Engineer: The surface this nanobody covers is mostly beta strands, plus a loop, on the OsmC family peroxiredoxin of Mycetocola reblochoni.

The target is: MPVTSEATARWSGTLTGGDGEVALASTPGLTLPVTWASRSEGTGQTSTPEELLGAAHAACFSMAFAKVLGDEGTPPETIQATAAVTFSQGTGITGSHLLVSATVPGLTSERFAELAEQAKQNCPVSVALAGVTVTLEASLA

The starting binder is: QVQLVESGGGLVQAGGSLRLSCAASGFIFRLNSMAWYRQAPGKEREWVAAIKAVYGTTKYADSVKGRFTISRDNAKNTVYLQMNSLKPEDTAVYYCYVNAFERYWGQGTQVTVSA

Backbone model:
Amino acid sequence: MPVTSEATARWSGTLTGGDGEVALASTPGLTLPVTWASRSEGTGQTSTPEELLGAAHAACFSMAFAKVLGDEGTPPETIQATAAVTFSQGTGITGSHLLVSATVPGLTSERFAELAEQAKQNCPVSVALAGVTVTLEASLA
Amino acid sequence: QVQLVESGGGLVQAGGSLRLSCAASGFIFRLNSMAWYRQAPGKEREWVAAIKAVYGTTKYADSVKGRFTISRDNAKNTVYLQMNSLKPEDTAVYYCYVNAFERYWGQGTQVTVSA
């Protein structure tokens, strides 16, 4: 049975003069402000659609990597991922770069790199992002 | 646990320069964006500059653009704030900041710019 997750955004005013906020249905009391200036120029102090997509990508990668590591018989102690999602005005979302550190007892650096690449390719958000460049830099801590 | 330790503050004449350092520990430095904030007496804490984890992209408050430079050294787990052309308005306690699943602040370092 499929699972559906909901997020809502509210925007006030014009694109350049206005602002908005985003809420996640399962996290009451949390809102994330968004502005065009943060998205287009990096000048604001708010979140962006790309940051939200990055959060989704980083979370999805971490889950996929945990599964891949577990199937290898070397479950992780920790995985931390940062996803940098790039927006180019006029072009759109052009890429997502995953920067990853994990502690995985009993795993060689060589095998770690192979499994991390597998997780990147298997991650459902990476699959959804097939139209953009997805890259990975992962380190065994 | 997470520790942010600022240094490099002091007393300087207007037009002078200072370099602040923030030594970080207790989290994976290279995966986290870092920032400097400041708080003048009787004012709210305000953002000054940030440096992103990926690509080292920097951002600055309008009041310091062209005068301040934020940088990071991932090998030393340290973030820097080079402050040039200092003005009396820059007088504040400067705080190092990271959001590593929780918000963490350093204890701050005093910068005083005399006329």

How do they meet?

Analyst: The structures and outcomes are all predictions, so experiments could show something different. Numbering is sequential along each chain, not by an antibody scheme. The binder's Ile28, Arg30 and Leu31 in CDR1, Val54 in CDR2 and Phe101 in CDR3 lie against the strands. Its framework Trp47 and CDR2 Lys59 meet the loop.

Engineer: Is binding enhanced by p.Ile28Ser with p.Val54Leu?

Analyst: No, predicted binding is greatly diminished. Originally, Ile28 rests against target Gln80 and Ser101, and Val54 against target Ala84 and Leu99. This candidate has no reliable placement. Serine may offer too little packing surface, or leucine may crowd its site, but their effects cannot be separated.

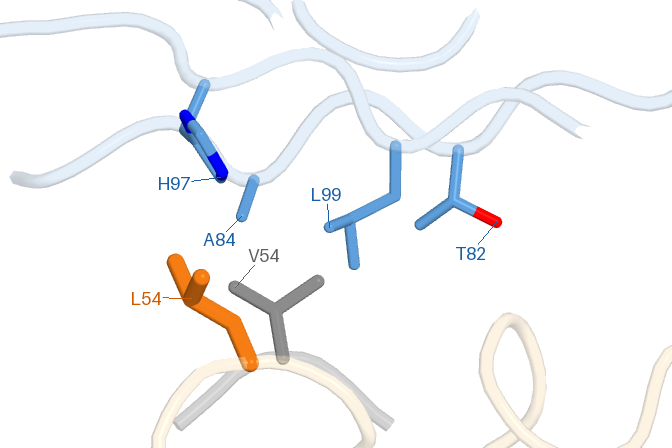
The p.Val54Leu replacement is shown near target Ala84 and Leu99, with the old side chain gray, the new one orange and target residues blue. Dashes in these pictures mark polar contacts in a single prediction; the text goes by what most predictions agree on, which may be fewer bonds.

Engineer: Does p.Phe101Ser make the association less stable?

Analyst: Yes, the modelled association is far less stable. Phe101 lies against target Gln80, and with serine no dependable binding arrangement emerges. A small hydroxyl side chain probably cannot replace the ring's broad face.

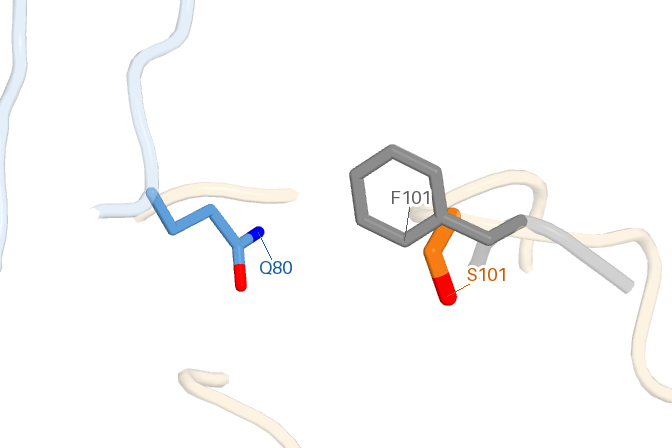
Binder p.Phe101Ser is shown beside target Gln80.

Engineer: Tell me whether p.Leu31Ile with p.Val54Asp improves affinity.

Analyst: No, predicted affinity drops sharply. Leu31 nestles among target Gln80, Leu99, Val100 and Ser101, while its backbone hydrogen-bonds to target Thr82. The new contacts are too uncertain to describe. Isoleucine branches nearer the backbone and may fit poorly, while aspartate brings charge toward the target's nonpolar Ala84 and Leu99. Either could be responsible.

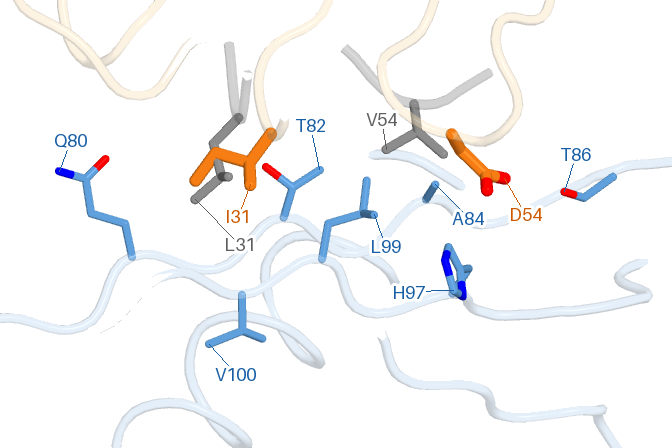
Binder p.Leu31Ile and p.Val54Asp appear with target Gln80, Thr82, Ala84 and Leu99.

Engineer: With p.Tyr55Thr, does the binder become less sticky?

Analyst: Yes, it is predicted to be less sticky. Tyr55 in CDR2 only grazes target His97, and threonine makes no lasting contact. Although binder Lys59 gains a hydrogen bond to the backbone of target Glu41, the shorter reach at position 55 may matter more.

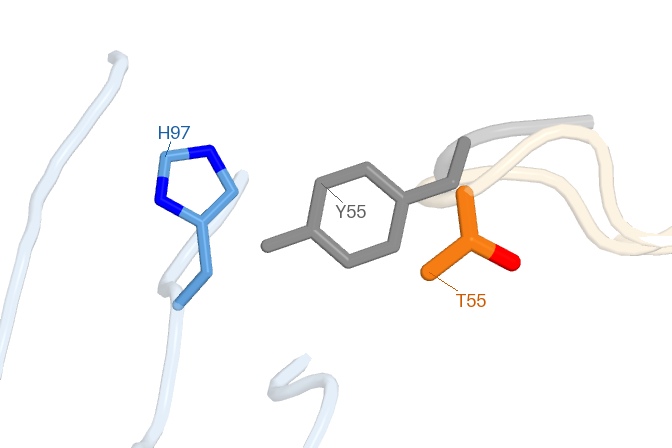
Binder p.Tyr55Thr is shown near target His97.

Engineer: Does p.Ile28Tyr enhance binding?

Analyst: No, computed binding is essentially unaltered. Tyrosine keeps the packing against target Gln80 and Ser101 and adds hydrogen bonds to target Thr78 and Thr103. Binder Arg30 gains a salt bridge to target Glu137, and binder Tyr55 meets target Ala84, but binder Trp47 leaves target Gln45. The added contacts bring no evident net benefit, and the starting design remains the best so far.

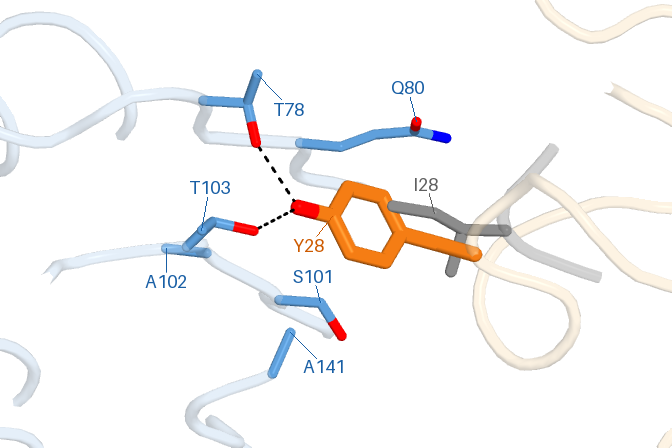
Binder p.Ile28Tyr appears among target Thr78, Gln80, Ser101 and Thr103.

Engineer: Is the association less stable with p.Phe101Leu?

Analyst: Yes, it is expected to be much less stable. With leucine replacing the ring that meets target Gln80, the binder cannot be placed with confidence. Since serine also fares badly, the ring's size or flat shape probably matters beyond hydrophobicity alone.

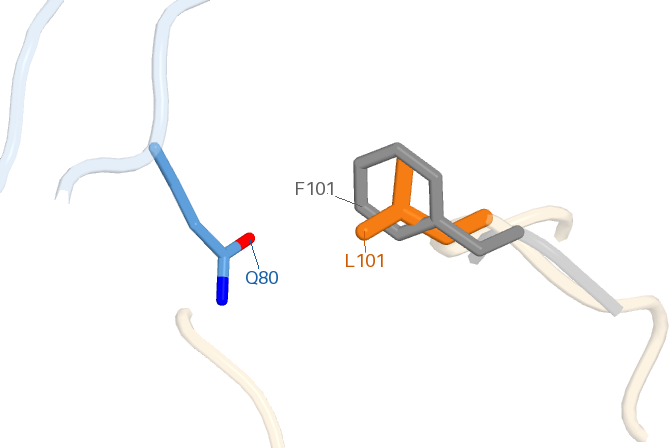
Binder p.Phe101Leu is drawn beside target Gln80.

Engineer: Does p.Arg30Leu improve affinity?

Analyst: No, modelled affinity drops. Arg30 hydrogen-bonds to target Ser139 and the backbone of target Val100. Leucine instead leans on target Leu99. Its side chain cannot form hydrogen bonds, and the nonpolar contact apparently does not compensate.

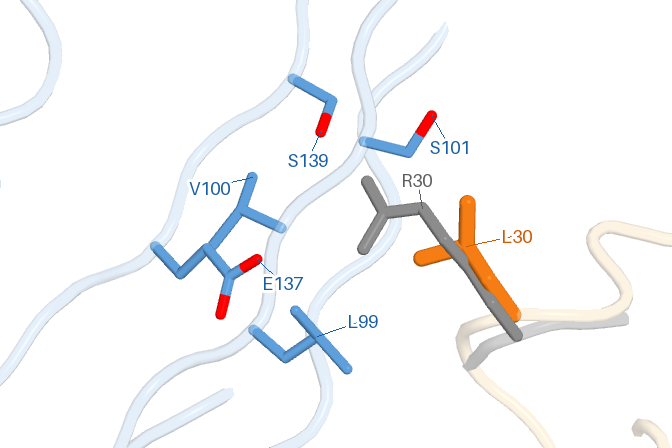
Binder p.Arg30Leu appears with target Leu99, Val100 and Ser139.

Engineer: Does p.Asn32Ser leave the binder less sticky?

Analyst: No, it is predicted to become stickier, making this the best design so far. Asn32 in CDR1 just brushes target Gln80, while serine has no persistent target contact. The contacts do not explain the gain, though a smaller residue might help CDR1 settle.

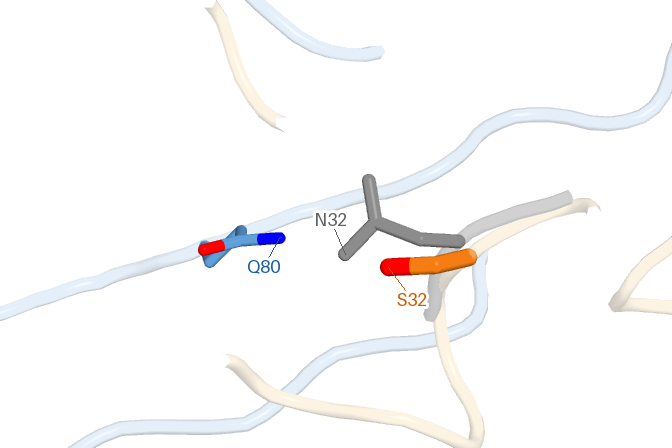
Binder p.Asn32Ser is shown near target Gln80.

Engineer: With Ser32 kept, is binding enhanced by p.Lys59His?

Analyst: Yes, predicted binding is enhanced, and histidine is carried forward. Lysine sits against target Gly42 and hydrogen-bonds to the backbone of target Glu41. Histidine does the same and also bonds to the Gly42 backbone, while the binder's framework Tyr37 gains a hydrogen bond to target Gln45. A compact polar ring may suit this stretch of backbone better than a flexible chain.

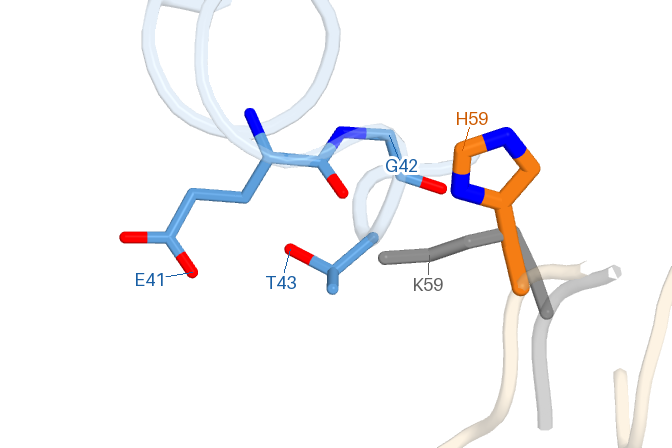
Binder p.Lys59His appears beside target Glu41, Gly42 and Thr43.

Engineer: Does p.Arg103Gln destabilize the association?

Analyst: No, computed stability is about the same. Neither residue at this CDR3 position stays in contact with the target, which may be why removing the charge matters little. Arg103 stays.

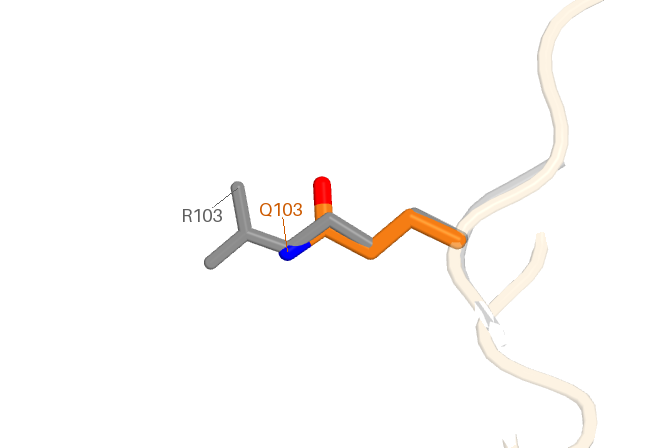
Binder p.Arg103Gln is shown with no target residue close enough to draw.

Engineer: Tell me whether p.Arg30Ala with p.Phe101Leu improves affinity.

Analyst: No, expected affinity falls steeply. Ala30 loses arginine's hydrogen bonds and only skims target Leu99, while Leu101 hardly reaches target Gln80. Binder Tyr37 also loses its bond to target Gln45. Leu101 is very damaging alone in the starting design, so alanine's share is unclear.

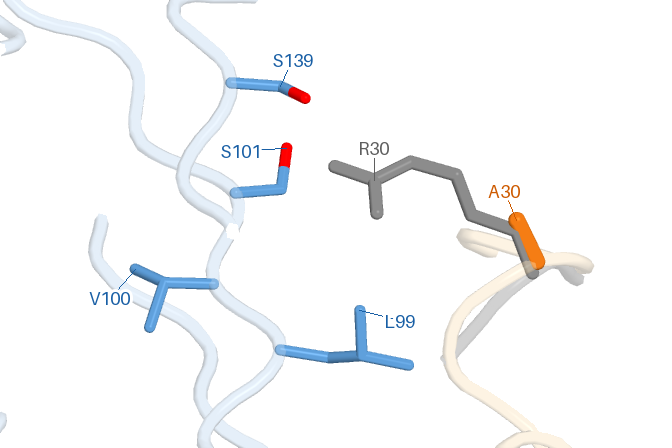
Binder p.Arg30Ala is drawn with target Leu99, Val100 and Ser139.

Engineer: With p.Val54Ala and p.Tyr55Arg, does the binder become less sticky?

Analyst: No, it is modelled as stickier, and both replacements join the best design so far. Going into this candidate, Val54 fits against target Ala84, His97 and Leu99, and Tyr55 against His97. Alanine touches those residues only lightly, while arginine maintains the His97 packing. Alanine may ease crowding, or arginine's flat, charged end may suit the histidine ring, but neither can be credited alone.

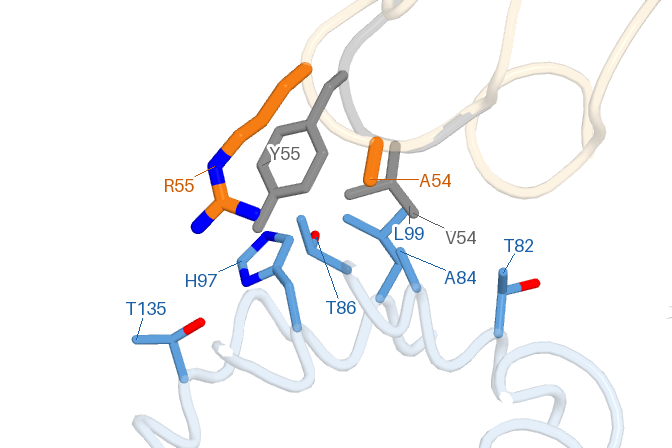
Binder p.Val54Ala and p.Tyr55Arg appear with target Ala84, His97 and Leu99.

Engineer: Is binding now enhanced by the reversal p.His59Lys?

Analyst: No, predicted binding is diminished, so His59 stays. Here both residues bond to the backbone of target Glu41 and rest on target Gly42, so the earlier Gly42 hydrogen bond cannot fully explain histidine's advantage. With lysine, binder Trp47 loses its packing against target Gln45, suggesting that histidine helps seat the framework against the loop.

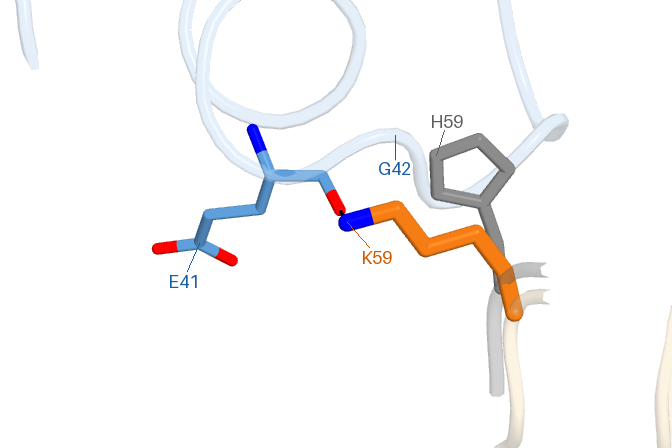
Binder p.His59Lys is shown beside target Glu41 and Gly42.

Engineer: Do p.Leu31Ser and p.Arg55Glu make the association less stable?

Analyst: Yes, far less stable in the predictions. Ser31 keeps the backbone bond to target Thr82 but loses leucine's packing. Glu55 merely grazes target Thr86 and His97. Binder Arg30 also loses its bond to target Val100, and binder Phe101 its packing against target Gln80. Leu31 may brace these neighboring contacts, though the charge reversal could contribute too.

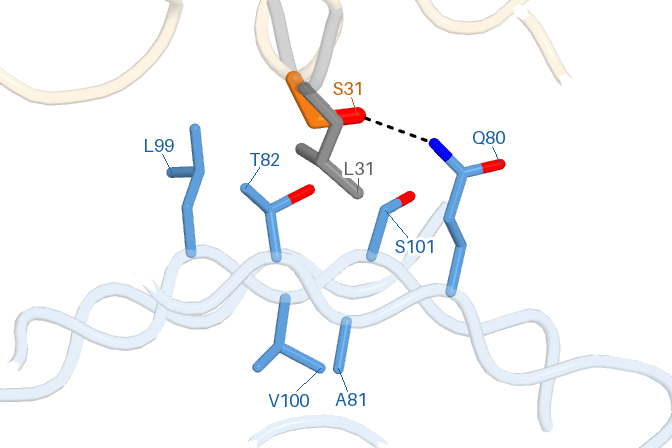
Binder p.Leu31Ser appears among target Gln80, Thr82, Leu99 and Ser101.

Engineer: Does affinity improve with p.Leu31Met and p.Phe101Trp?

Analyst: No, computed affinity drops a long way. Methionine retains leucine's contacts and adds target Ala81, but tryptophan scarcely meets target Gln80, and binder Ile28 loses its packing against target Ser101. The longer chain or larger ring may push the surfaces out of alignment, and this candidate cannot tell us which.

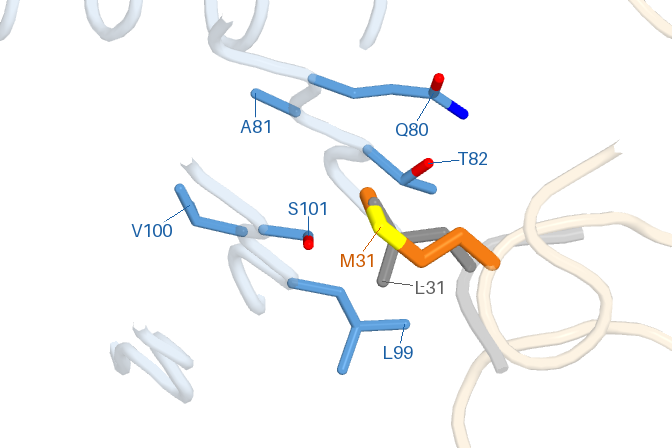
Binder p.Leu31Met is drawn with target Gln80, Ala81, Leu99 and Ser101.

Engineer: Which design is best overall?

Analyst: The one carrying p.Asn32Ser, p.Val54Ala, p.Tyr55Arg and p.Lys59His. It is predicted to bind far better than the start, and its interface is modelled with confidence.

Its sequence is: QVQLVESGGGLVQAGGSLRLSCAASGFIFRLSSMAWYRQAPGKEREWVAAIKAARGTTHYADSVKGRFTISRDNAKNTVYLQMNSLKPEDTAVYYCYVNAFERYWGQGTQVTVSA

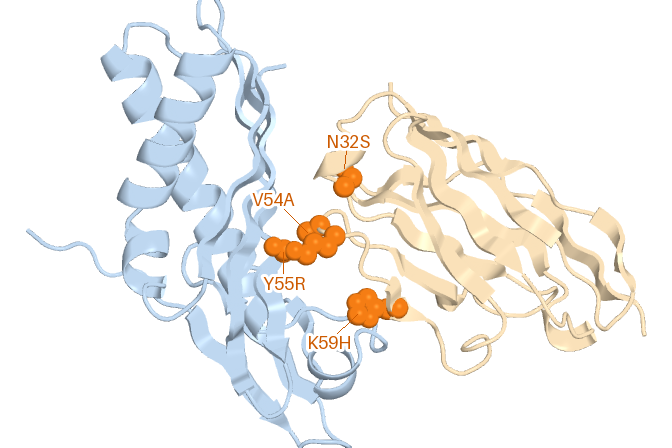
The whole final complex shows the target in pale blue and the binder in pale orange, with side chains that differ from the start as orange spheres.

Engineer: What does this target want from a binder?

Analyst: On the strands, the predictions favor leucine at binder position 31, packed among target Gln80 and Leu99 to Ser101, and phenylalanine at 101 against Gln80. They favor arginine at 30 for hydrogen bonds to target Val100 and Ser139. Binder position 28 accepts isoleucine or tyrosine, and 32 does better with the smaller serine. Near target His97, a small alanine at 54 and a long arginine at 55 are favored as a pair. At target Glu41 and Gly42, histidine is preferred to lysine at binder position 59, with framework Tyr37 and Trp47 meeting target Gln45.

The predictions argue against serine or leucine at binder position 101, leucine at 30 and threonine at 55. Every candidate that replaces Leu31 also fares much worse, as do those with serine at 28, leucine or aspartate at 54, glutamate at 55 or tryptophan at 101. Those warnings are less certain, because each comes from paired replacements.